User: What surface does the binder cover on this target, a heavy-metal-associated domain-containing protein from Microbacteriaceae? Here are the sequences.

Target: MQTQFTIAGMHCAHCEGRIQREVGAIEGVSEVSSDYRTGIVIVTSAKTVPTVAFAAAVDEAGYDLLDV

Starting binder: NQQQQQREREQIRAIYELEFLMLQFIRRMAKRASGDALRVLLRMVRRLLRQAERLERAASRSPELAREFKDYYRAFRKLARRLEERIEERLRRQ

The predicted pose of the binder on its target:
């Protein structure tokens, strides 16, 4: 399954590595695609991941998970 | 019964969602806060951490509920503790 969210504060391609590492470490996540220009992250996972888990990983990487 | 258990699950999920929203609000407020306002926000984060721990213990009485909400609690605790640490550091520098 795929989940999409947007983050704030990612300004360069090097920054994408941190997001991919932290989000990729979440149990059940198999693939992470990110675009620093848009802040969009697309996650492929074997199970439903709670939103707070994405928020914690994004925070660990140094960024903010955008909400409504 | 299944109907009552489904209601309990929905209630627990709603509480975790509320705790997450409150934490995100505190996080946004803390970026601009200082002094006494920051100390109030620190107390609020600590209260949320205690509430989340109590909810996790209550959910752990049922193996099914424990399995479902363990990831919520673990992630919430991690996020909240990092915010707590950042607020504590800022207060020390003031």

Expert: It covers a helix and neighboring loops, where a nonpolar patch of valine, alanine and proline borders several acidic side chains. The 94-residue minibinder meets it with helices 1 and 3. All structures and binding changes here are computed predictions, with nothing measured at the bench.

User: What does K31Q/F76K/R86Q do? Binder K31 and R86 form salt bridges with target D64 and D59, and F76 rests on target V52.

Expert: It is predicted to destabilize the complex severely, leaving no reliable placement for the binder. Losing the charge pairs could be responsible, as could putting lysine against a valine; this design cannot separate them.

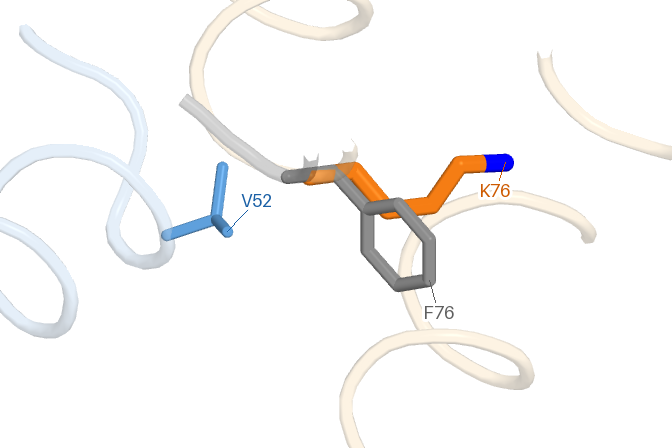
F76K near target V52, overlaid on the earlier pose, with the old side chain gray, the new one orange and target residues blue. Only one of the repeated predictions is pictured each time, with dashes for its possible hydrogen bonds; the discussion ignores those that don't recur across predictions.

User: And R28N/A75V/L79V? Binder R28 pairs with target D67, A75 sits against target V52 and A53, and L79 lies across target A55, A56 and D59.

Expert: Predicted binding is much weaker, and the docking becomes uncertain. Valine is bulkier than alanine and shorter than leucine, so it may fit neither site, and it favors helices less than either. No single swap can be blamed.

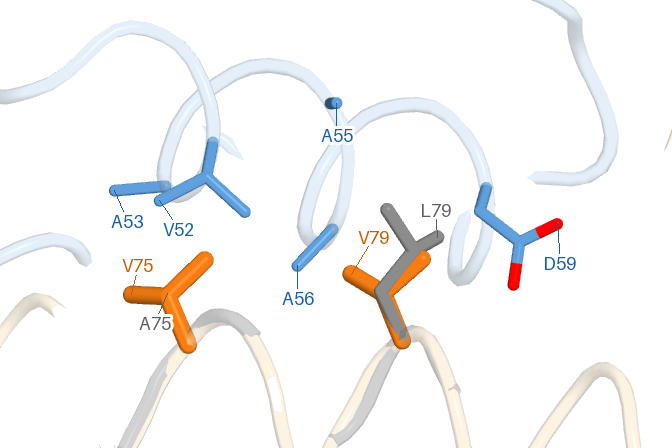
A75V/L79V on the earlier pose, with target V52, A53, A55, A56 and D59.

User: What about K31N/A75D/L79F, which changes the lysine paired with target D64 and the same two residues on the target helix?

Expert: The complex is predicted to be far less stable, with no trustworthy arrangement. Plausible costs include a lost salt bridge, a carboxylate against nonpolar surface and a ring too large for the leucine's space.

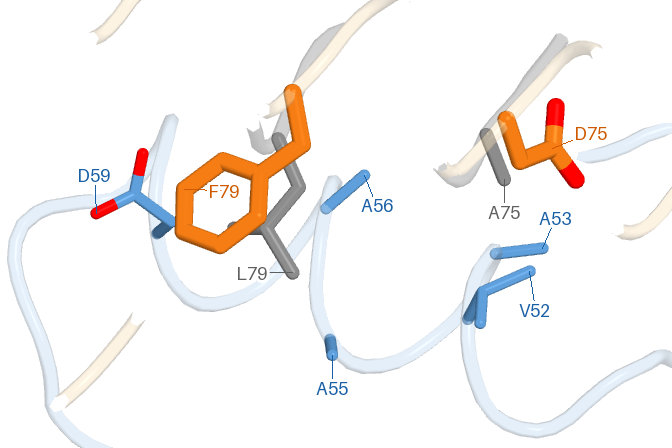
A75D/L79F with target V52, A53, A55, A56 and D59.

User: How does R82H fare alone? Binder R82 lies against target D59 and E60, forms salt bridges with both and hydrogen-bonds to the D59 backbone.

Expert: That swap is predicted to destabilize the complex greatly, and the binder's position is unresolved. Histidine is shorter and mostly uncharged, so it probably cannot reproduce arginine's hold on the acids and backbone.

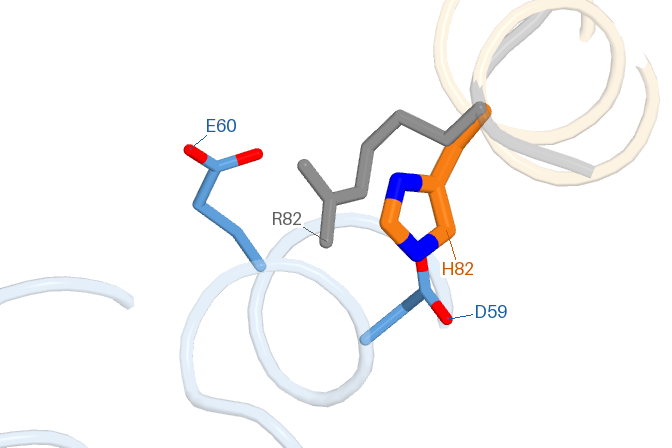
R82H on the earlier pose, beside target D59 and E60.

User: L79R puts a positive charge where leucine touches target A55, A56 and D59. What follows?

Expert: Much weaker predicted binding, without a dependable binding mode. Although an acid is nearby, the two alanines probably call for a nonpolar partner of leucine's shape.

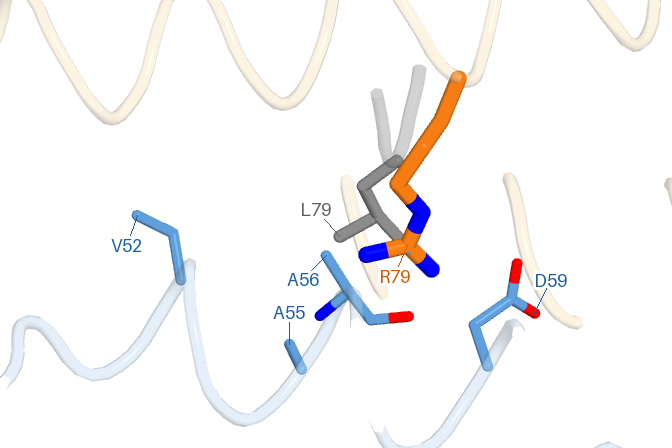
L79R with target V52, A55, A56 and D59.

User: What about V45A/R67A/R77A? None of these binder residues, in helices 2 and 3, touches the target consistently.

Expert: Predicted binding is essentially unchanged, and the starting design remains the incumbent. The alanines make no lasting contact either, which likely explains the tolerance. Binder R27 stops nestling against target D59, at no evident cost.

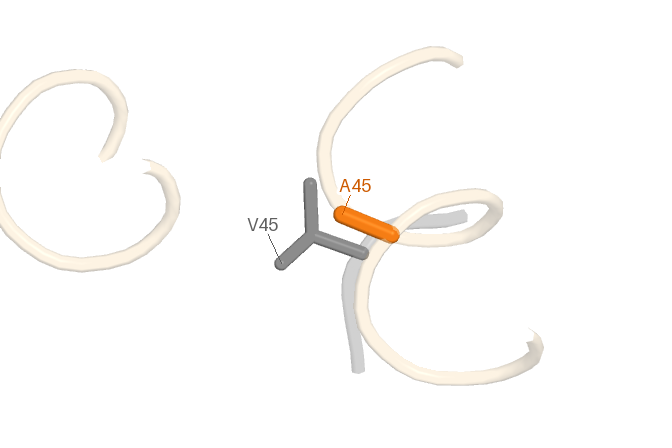
V45A, with no target residue close enough to draw.

User: R28Q replaces the binder arginine that bridges to target D67. Does that matter?

Expert: The predicted stability of the complex stays about level, and the swap is not kept. Glutamine only grazes target D64. The D67 bridge thus seems dispensable, which suggests that the valines mattered more in R28N/A75V/L79V.

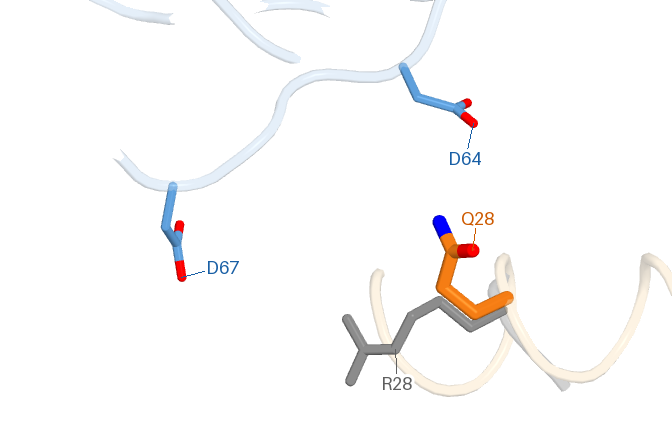
R28Q near target D64 and D67.

User: And A75Q, at the alanine facing target V52 and A53?

Expert: Predicted binding is far weaker, with no convincing docked structure. The helices probably approach so closely here that there is room for little beyond a methyl group. That would also fit the designs containing valine or aspartate at this position.

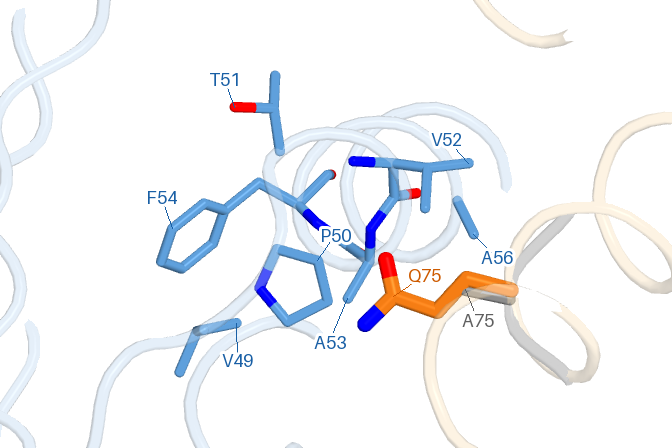
A75Q on the earlier pose, with target V49 through F54 and A56.

User: What happens with Y72R, where the binder's tyrosine leans on target P50?

Expert: A large destabilization is predicted, and the binder finds no settled position. Aromatic rings stack well against proline, and a flexible, charged arginine likely cannot supply the fit that tyrosine does.

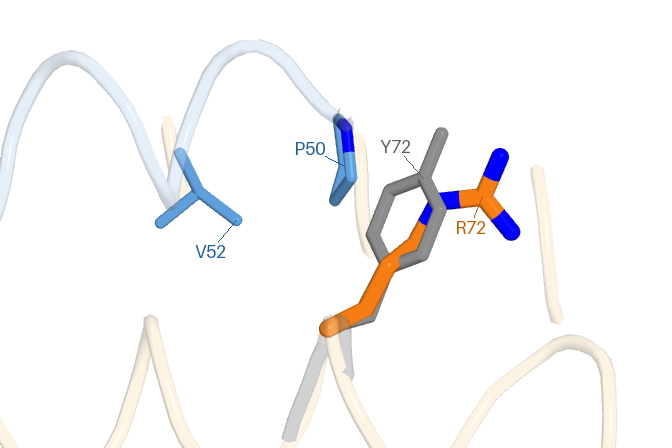
Y72R on the earlier pose, near target P50 and V52.

User: How about Q24L? That helix 1 glutamine just brushes target L65.

Expert: It is predicted to stabilize the complex, and this design becomes the incumbent. Leucine has no persistent target contact here, and binder R27 loses its close fit against target D59, so the contacts don't explain the gain.

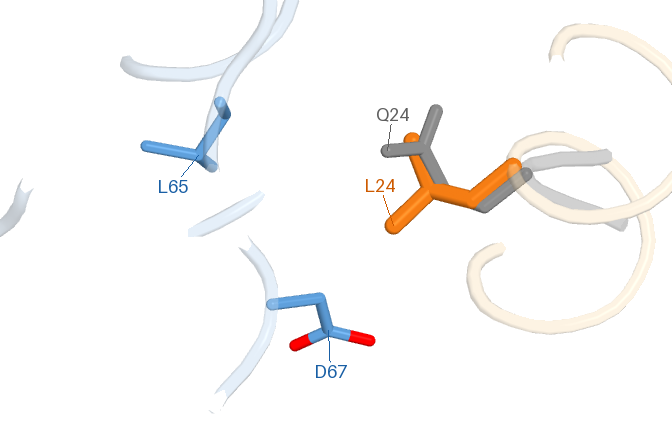
Q24L near target L65 and D67.

User: On that incumbent, what does L24T/K31R/R82Q do? Binder L24 has no regular partner, K31 pairs with target D64, and R82 engages target D59 and E60.

Expert: Predicted binding is much weaker, and no credible pose emerges. Given R82H, losing arginine's charge and reach at 82 is the likeliest cause, though the other swaps may contribute.

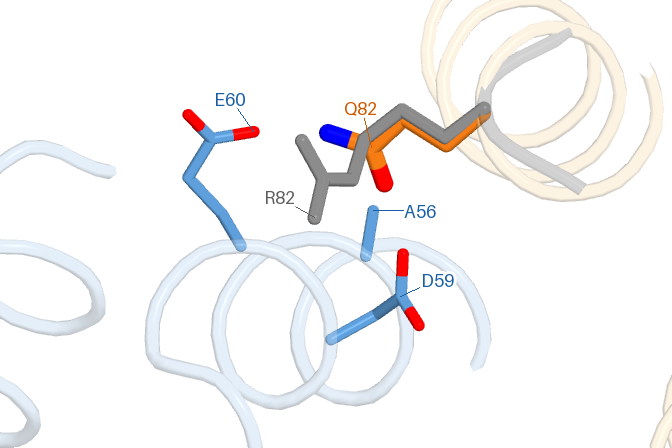
R82Q on the earlier pose, with target A56, D59 and E60.

User: And R82W alone, exchanging the arginine on target D59 and E60 for a large ring?

Expert: This is predicted to destabilize the complex heavily, leaving its geometry in doubt. Tryptophan offers surface area but no salt bridges. As with histidine and glutamine, the missing positive charge is the probable problem.

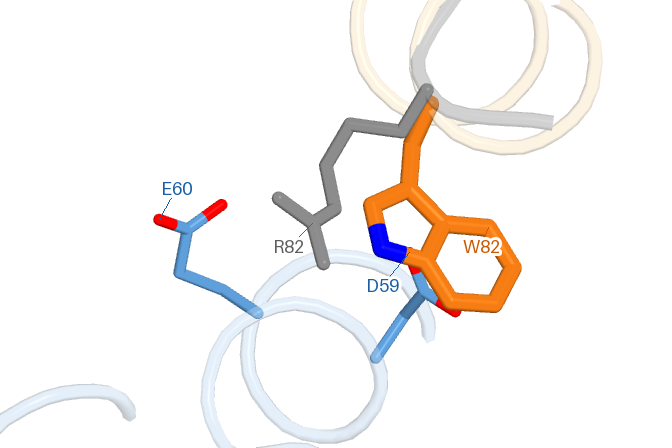
R82W on the earlier pose, beside target D59 and E60.

User: What comes of F20L/L21R/A37D? Binder F20 covers target T51, V52 and A55, while L21 and A37 have no lasting target contacts.

Expert: Predicted binding is stronger, and the incumbent now carries all three swaps along with Q24L. L20 keeps the phenylalanine's partners, R21 reaches target V68, and D37 in helix 2 remains out of contact. Arginine's long hydrocarbon stem may extend the interface, or leucine may fit more neatly, but neither is tested alone.

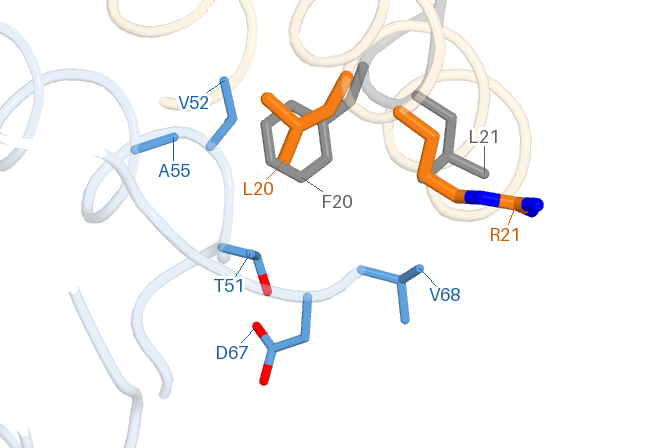
F20L/L21R with target T51, V52, A55, D67 and V68.

User: What about Y72W? In the incumbent, that tyrosine touches both P50 and V52 of the target.

Expert: The complex is predicted to be much less stable. Tryptophan keeps P50 but loses V52, and binder R82 loses its hydrogen bond to the target D59 backbone. The larger ring may shift helix 3, so aromatic character alone seems insufficient.

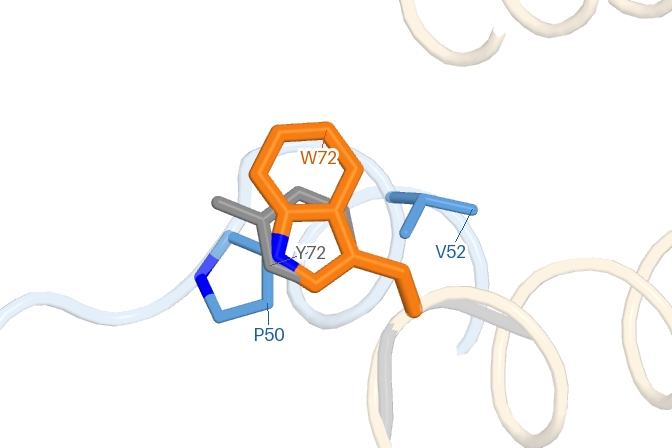
Y72W with target P50 and V52.

User: And D71M? Binder D71 pairs with target K47 in the starting design, but in the incumbent its notable neighbor is target E27, also negative.

Expert: The swap is predicted to stabilize the complex and joins the incumbent. Methionine settles against target I26, E27, P50 and A53, and binder K78 gains a salt bridge to target E60. It probably helps both by removing repulsion and by covering nonpolar surface.

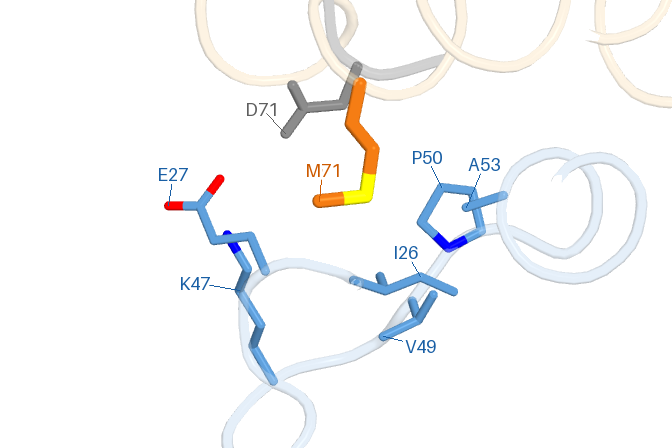
D71M with target I26, E27, K47, V49, P50 and A53.

User: How does A75D/F76I/K78A do? Binder A75 touches target V52 and A53, F76 touches target V52, and K78 has that bridge to target E60.

Expert: Predicted binding is far weaker, with no well-defined complex, so the incumbent stands. Aspartate in the tight alanine site is a likely culprit, but the lost ring and salt bridge could also count.

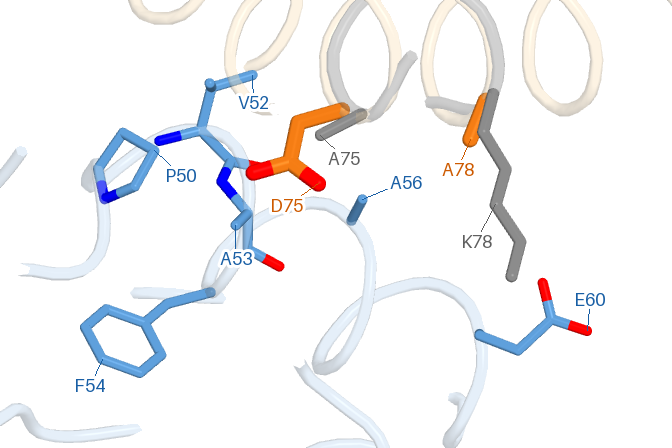
A75D/K78A on the earlier pose, with target P50, V52, A53, F54, A56 and E60.

User: Which design is best overall?

Expert: The one carrying F20L/L21R/Q24L/A37D/D71M. Its predicted binding is much stronger than the starting design's, and its interface is modelled with confidence. Here binder L20, R21 and L24 all touch target V68.

Final binder: NQQQQQREREQIRAIYELELRMLLFIRRMAKRASGDDLRVLLRMVRRLLRQAERLERAASRSPELAREFKMYYRAFRKLARRLEERIEERLRRQ

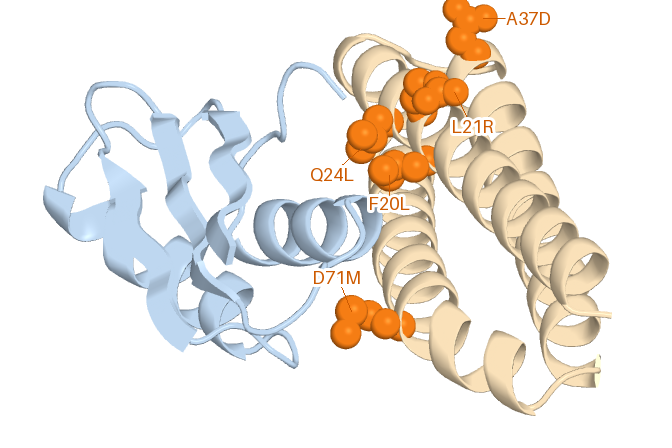
The final complex, with the target pale blue, the binder pale orange and side chains that differ from the start as orange spheres.

User: What does this target want from a binder?

Expert: The predictions favor a closely fitted nonpolar core on helix 3: tyrosine at 72 against target P50 and V52, a small alanine at 75 against V52 and A53, and leucine at 79 over A55, A56 and D59. Methionine at 71 extends that core toward target I26. Binder F76 also covers target V52, though it is never changed alone. On helix 1, the favored combination puts L20 on target T51 and V52 and brings L20, R21 and L24 to target V68.

At the acidic edge, they favor positive side chains, most clearly arginine at 82 for target D59 and E60. Binder R27 bridges to target D59 and D64 and hydrogen-bonds to the Y63 backbone, while binder K31, K78 and R86 pair with target D64, E60 and D59 respectively; their individual worth is untested. The bridge from binder 28 appears optional.

The predictions argue against enlarging 75, putting charge at 72 or 79, using tryptophan at 72, giving up arginine at 82, and leaving an acid at 71 beside target E27.